The target was a DUF1830 domain-containing protein from Gloeothece, or possibly one domain of it, with the sequence: MTQIFSPPGTDTSQQILCCYCNDTEQTIIARITNLNQRDCERVIFPKECFFFNVPPDAKLEIYRQSIIGVIEDVIPCVELQTS

The starting design was a minibinder of 86 residues: SLKEEVERFLERLKKEANNSEFIYLLMRTFISYLIEELEESGGKNSEKLIEKLKKFRKEFEERKFKEDAEELYEDFKSKMLEILNQ

The site comprised target strand residues, including Ile29, Glu41, Arg42, Val43, Glu48, Tyr63, Arg64, Gln65 and Val70, and loop residues such as Thr27 and Phe45. The binder met it with its first two helices and their connecting loop. All structures and effects on binding were computed, and none was measured. Each mutant was compared with its parent, the best design up to that point.

With Phe22 to Ile in the second helix, the binder was predicted to bind far less tightly. The phenyl ring had lain against target Thr27, Ile29, Tyr63, Arg64, Gln65 and Val70, and without it the complex could not be modelled reliably. A shorter, branched side chain probably could not span this surface.

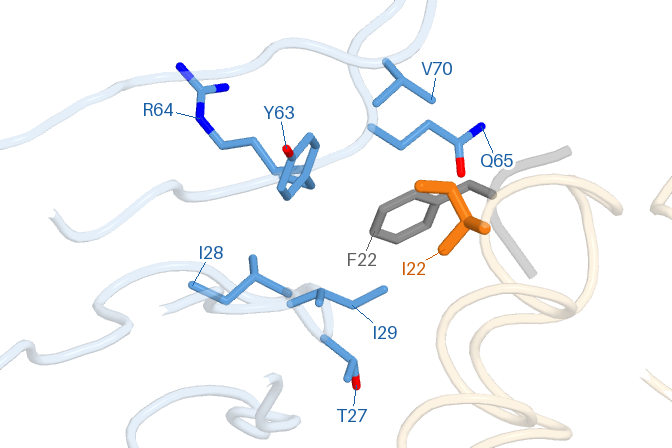
Phe22 to Ile near target Ile29, Tyr63 and Val70, with the old side chain in gray, the new in orange and target residues in blue. The close-ups each come from a single predicted structure, whose polar contacts are dashed; a bond that most other predictions lack is treated as absent in the text.

Once Arg8 to His, Glu21 to Asp and Phe30 to Gly were made, the predicted interaction was undermined. Arg8, in the first helix, had packed against target Phe45 and formed a salt bridge with Glu48, while Glu21 had touched target Val70. Neither shorter replacement held a contact, and position 30 remained marginal. The loss could not be assigned to one mutation.

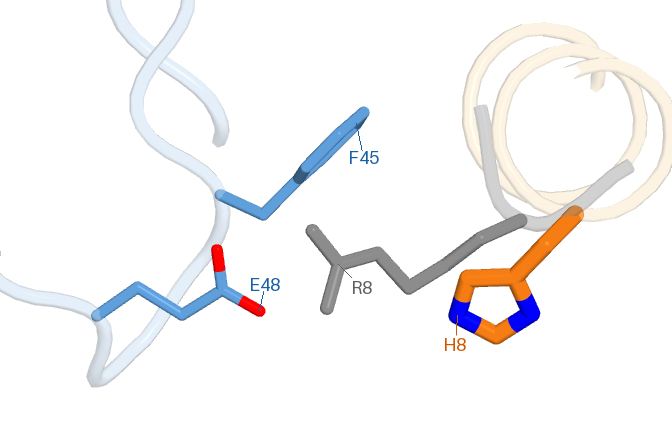
Arg8 to His beside target Phe45 and Glu48.

In the presence of Arg8 to Glu, Phe22 to Tyr and Leu26 to Ala, predicted binding was greatly diminished. No dependable arrangement emerged. An acid near target Glu48, an added hydroxyl on the ring, or the loss of leucine's packing against target Thr27, Ile29 and Val43 could each have contributed.

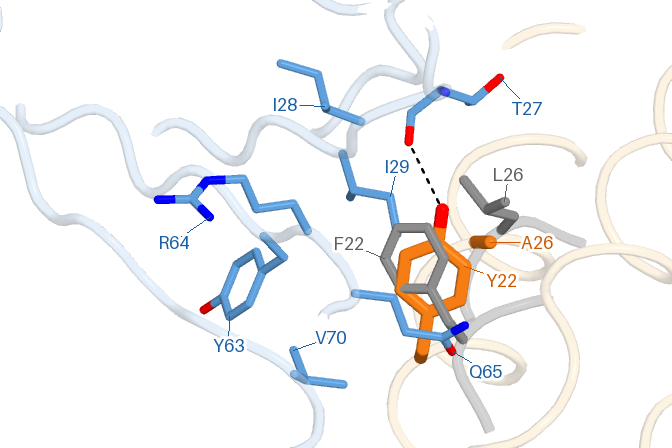
Phe22 to Tyr and Leu26 to Ala near target Thr27, Ile29 and Tyr63.

Under Asn19 to Lys and Phe22 to His, the modelled interface became much weaker. Lys19, in the loop, still touched target Gln65 but lacked asparagine's hydrogen bond to it. His22 bonded to the target's Thr27 backbone but left Ile29, Tyr63 and Val70, suggesting that a polar bond was a poor exchange for broad nonpolar packing.

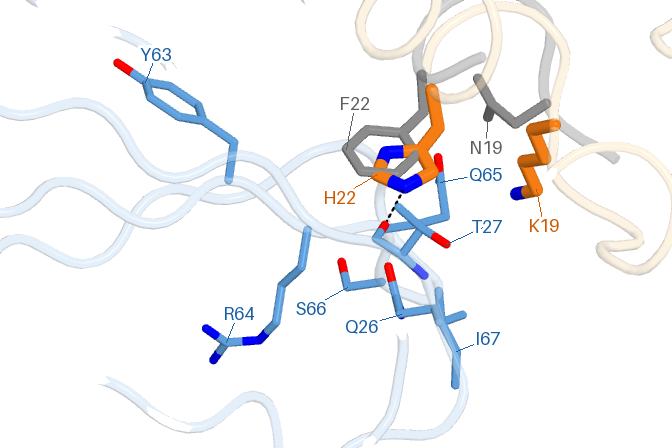
Phe22 to His and Asn19 to Lys near target Thr27, Arg64 and Gln65.

Introducing Arg12 to Lys in the first helix left predicted binding essentially intact, and the parent was retained. Lysine kept the packing against target Phe45 but lost the salt bridge to Glu48, which therefore seemed dispensable.

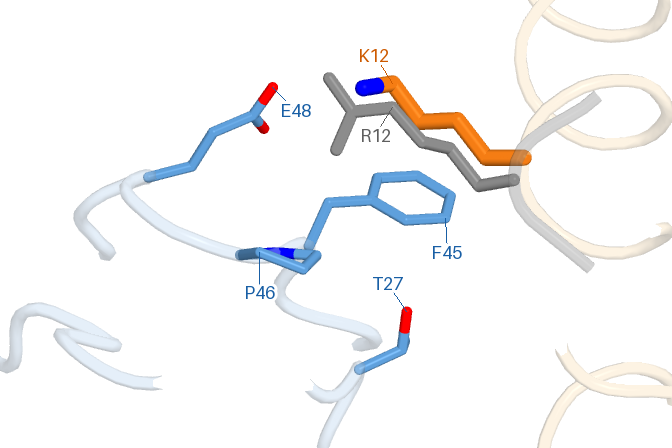
Arg12 to Lys beside target Phe45 and Glu48.

The predicted consequence of Glu21 to Asn with Phe22 to Ile was severely weakened binding. Both original residues had touched target Val70, and the mutant could not be placed with confidence. Ile22 alone had already had this effect, so little was learned about Asn21.

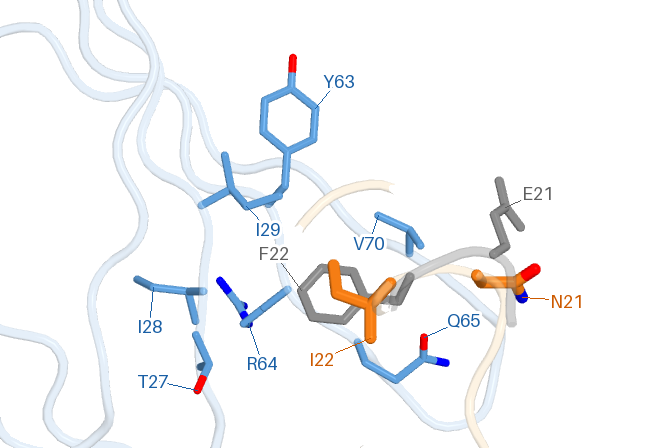
Phe22 to Ile and Glu21 to Asn near target Tyr63, Gln65 and Val70.

With Arg8 to Tyr, the binder was predicted to bind more tightly, and this mutant became the parent. Tyrosine kept the contact with target Phe45 and replaced the Glu48 salt bridge with a hydrogen bond. Its rigid ring may have suited the aromatic neighbour better while still presenting a donor to the acid. The gain came although binder Glu16 lost its hydrogen bond to the target's Thr27 backbone and Glu21 left target Val70.

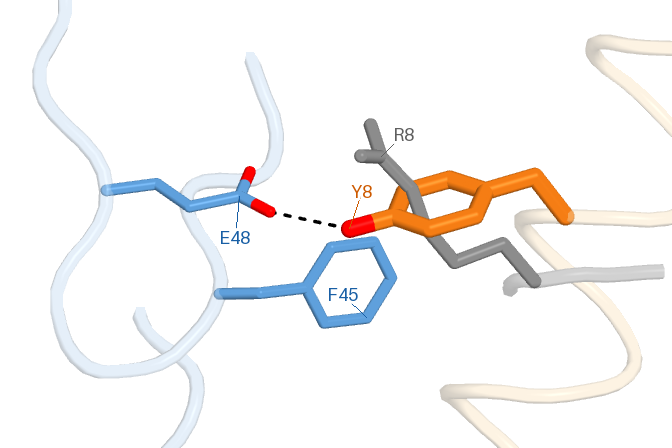
Arg8 to Tyr beside target Phe45 and Glu48.

Once Thr29 to Val, Glu39 to Asp and Glu40 to Gln were made in the second helix, the predicted interaction was preserved, and the parent stood. Valine added target Ile29 to threonine's contacts with Glu41, Arg42 and Val43. However, Asp39 lost glutamate's salt bridge to target Arg38, and binder Phe22 slipped off target Ile29, so gains and losses may have cancelled. Position 40 stayed clear of the target.

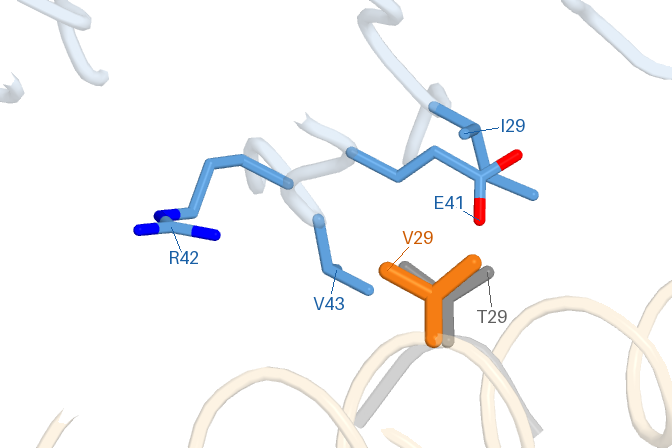
Thr29 to Val among target Ile29, Glu41, Arg42 and Val43.

In the presence of Ile23 to Met and Thr29 to Val, predicted binding was enhanced, and both were carried forward. Valine again reached target Ile29, its methyl plausibly suiting that nonpolar neighbour better than threonine's hydroxyl. Position 23 made no lasting target contact with either residue, but an indirect contribution could not be excluded.

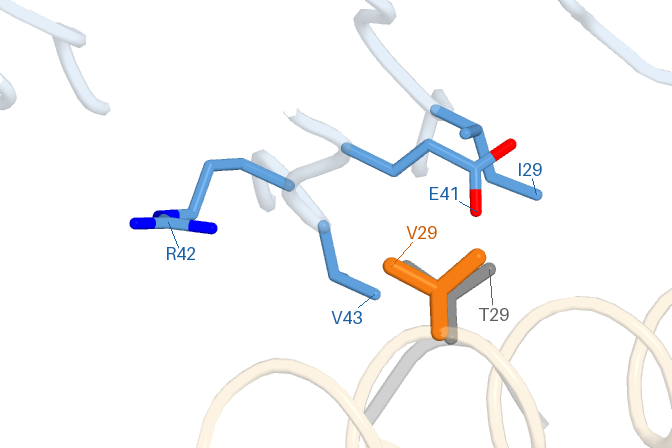
Thr29 to Val with target Ile29 and Val43 and the intervening Glu41 and Arg42.

Under Arg12 to Lys, Asn18 to Val and Lys54 to Glu, the modelled interface became stronger, and this mutant became the parent. Lys12 stayed on target Phe45 without the Glu48 salt bridge, Val18 in the loop only grazed target Gln65, and Glu54 in the third helix made no contact. Binder Glu16 gained packing against target Gln26 and Thr27 and recovered its hydrogen bond to the Thr27 backbone, while Asn19 and Phe22 gave up some packing. The loop may have been better seated, though no single mutation could be credited.

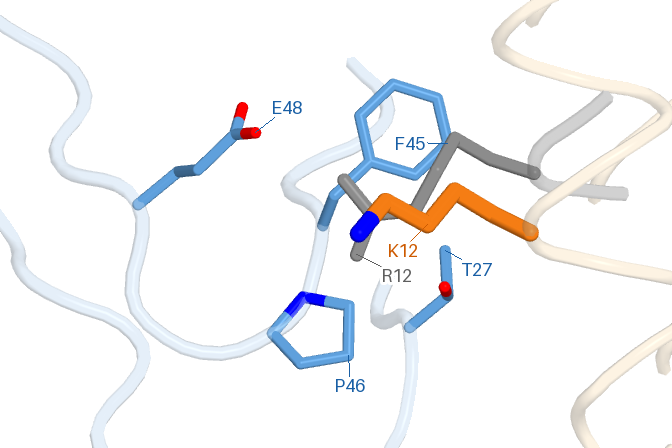
Arg12 to Lys near target Thr27, Phe45 and Glu48.

Introducing Phe22 to Ile into this parent sharply lowered predicted binding. Of the ring's target partners, Ile28, Ile29, Tyr63, Arg64, Gln65 and Val70, isoleucine retained only Gln65. Binder Glu16 also lost contacts with target Gln26 and Thr27, suggesting that the ring helped position the loop.

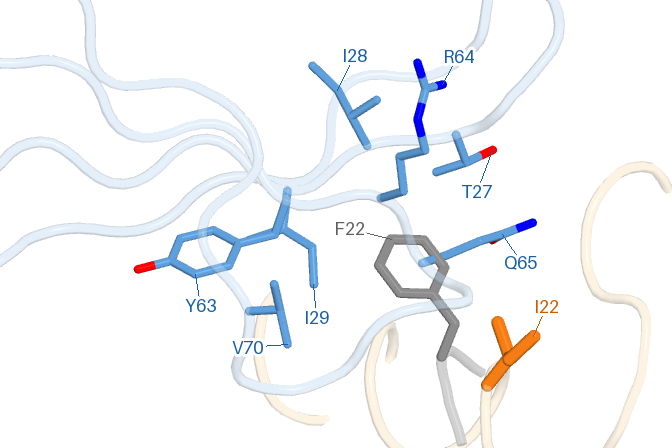
Phe22 to Ile near target Ile28, Ile29, Tyr63 and Gln65.

The predicted consequence of Asn19 to Ser was preserved binding, and the parent was kept. Serine reproduced both the side-chain and backbone hydrogen bonds to target Gln65, although binder Ala17 lost its backbone bond there. Either small polar residue apparently sufficed.

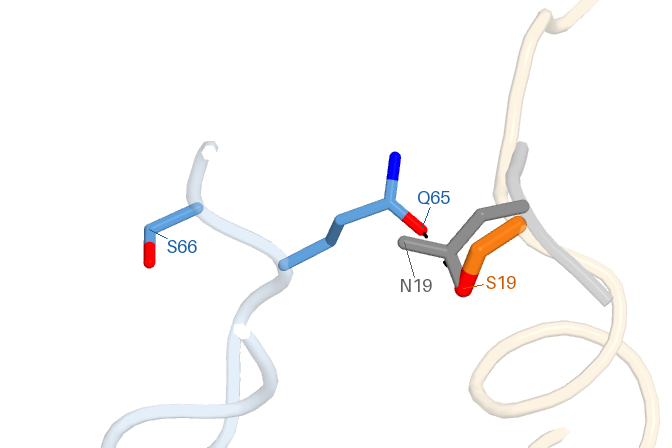
Asn19 to Ser beside target Gln65 and Ser66.

With Val29 to Ala and Glu40 to Pro, the binder was predicted to bind much less tightly. Alanine kept target Ile29 but no longer reached Glu41, Arg42 or Val43. Binder Arg28 gained a salt bridge to target Glu41 but approached the like-charged Arg31, and Tyr8 lost its bond to target Glu48. Pro40 made no contact, yet may have disturbed the helix and compounded the lost packing.

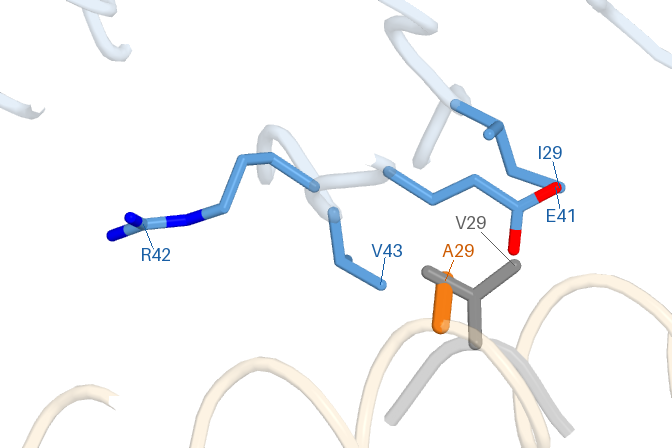
Val29 to Ala among target Ile29, Glu41, Arg42 and Val43.

Once Phe30 to Gln was made, the predicted interaction was about unchanged, and the mutation was not kept. Both residues only brushed target Val43, which probably explained the tolerance.

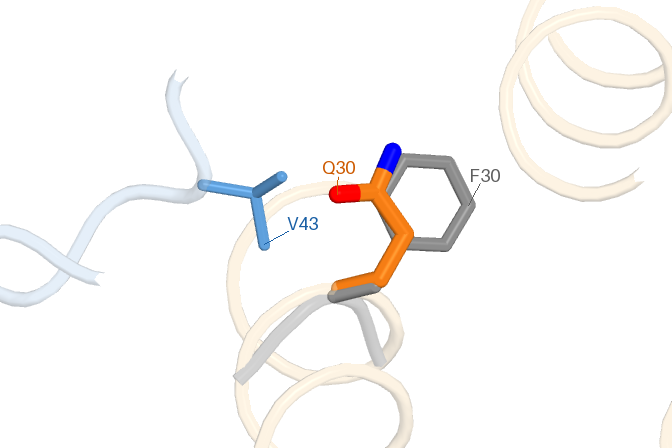
Phe30 to Gln beside target Val43.

In the presence of Ala17 to Tyr, Val29 to His and Tyr33 to Glu, predicted binding was greatly diminished. Tyr17 kept the backbone bond to target Gln65. His29 hydrogen-bonded to target Glu41 but left Arg42 and Val43. Glu33 still packed against target Arg42, adding a salt bridge to it and a hydrogen bond to the Val43 backbone, while binder Glu36 lost its own bridge to Arg42. The new polar contacts may not have repaid the lost nonpolar fit.

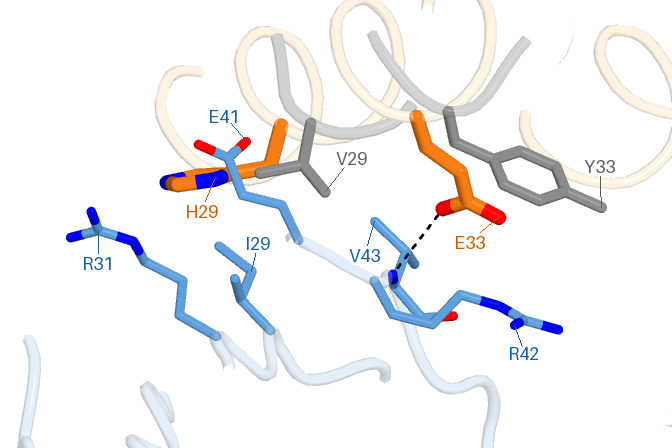
Val29 to His and Tyr33 to Glu near target Glu41, Arg42 and Val43.

Under Leu25 to Val and Leu26 to Arg, the modelled interface became far weaker. Leu25 had covered target Val70, and Leu26 target Thr27, Ile29 and Val43, but the mutant yielded no trustworthy complex. Burying a charge in this largely nonpolar patch was a likely cost, perhaps worsened by valine's shorter reach.

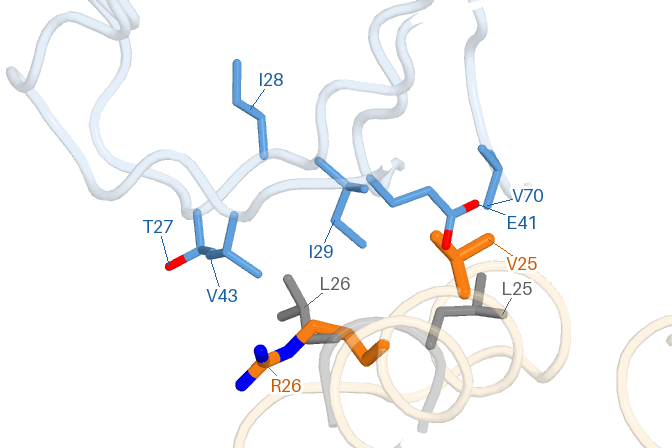
Leu26 to Arg and Leu25 to Val near target Ile29, Val43 and Val70.

Introducing Leu26 to Trp lowered predicted binding drastically. Tryptophan touched the same target residues as leucine, but the binder shifted. Its loop gained contacts with target Gln65, while Tyr8 left target Phe45 and Glu48, and Phe9 left target Val43. The bulky indole seemed to have levered the first helix away.

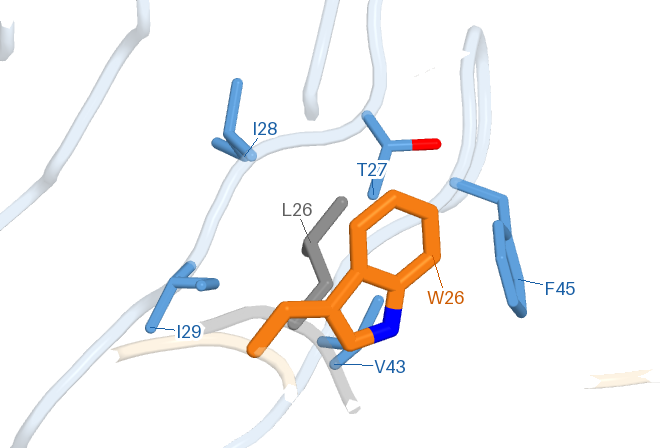
Leu26 to Trp among target Thr27, Ile29, Val43 and Phe45.

The predicted consequence of Lys12 to Arg with Leu25 to Ile was weakened binding. Arginine stayed on target Phe45, restored the Glu48 salt bridge and bonded to the Pro46 backbone. Ile25 touched target Ile29 in place of Val70, and binder Glu16 and Ala17 lost backbone-mediated bonds to the target. Since arginine and lysine had earlier scored alike, Ile25 was the likelier cause, although it was not tested alone.

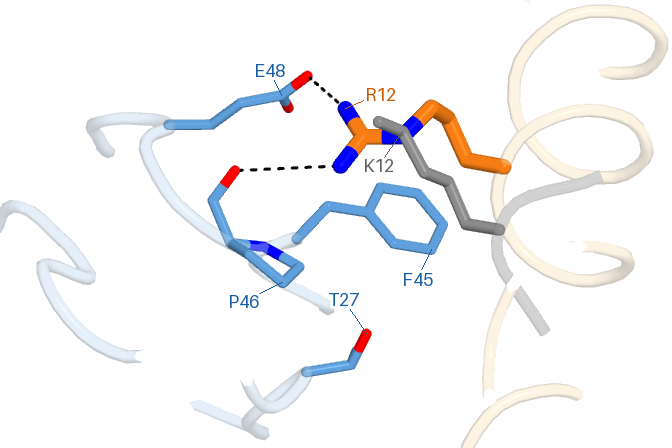
Lys12 to Arg near target Phe45, Pro46 and Glu48.

The best design overall combined Arg8 to Tyr, Arg12 to Lys, Asn18 to Val, Ile23 to Met, Thr29 to Val and Lys54 to Glu. It had a confidently modelled interface and was predicted to bind far better than the starting design. Its sequence was: SLKEEVEYFLEKLKKEAVNSEFMYLLMRVFISYLIEELEESGGKNSEKLIEKLEKFRKEFEERKFKEDAEELYEDFKSKMLEILNQ

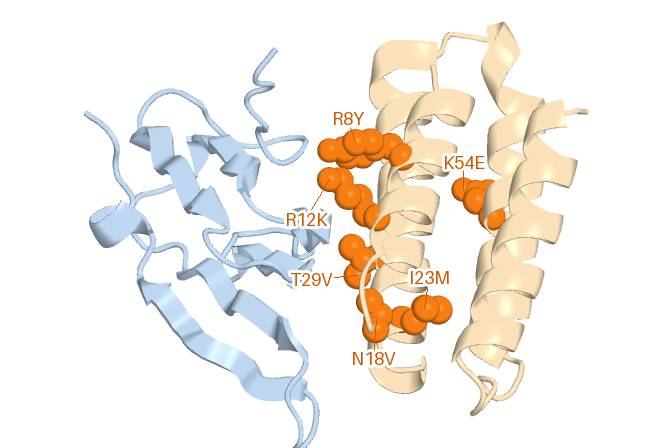
The final complex, with the target in pale blue, the binder in pale orange and side chains that differ from the start as orange spheres.

Taken together, the predictions favored a closely fitted nonpolar face on the binder's second helix: phenylalanine at 22 across target Ile29, Tyr63 and Val70, leucine at 25 on Val70, and leucine at 26 and valine at 29 over Ile29 and Val43. On the first helix they favored tyrosine at 8 against target Phe45 and Glu48, supported by Phe9 and either lysine or arginine at 12. In the loop, Glu16 bonded to target Thr27 and a small polar residue at 19 to Gln65, while Tyr33 and Glu36 of the second helix met target Arg42. Position 30 tolerated glutamine. The predictions disfavored isoleucine at 22 and excess bulk at 26 and, less certainly because other mutations accompanied them, polar, charged or undersized residues at 22, 26 and 29. Added salt bridges and hydrogen bonds did not rescue mutants that had lost this packing.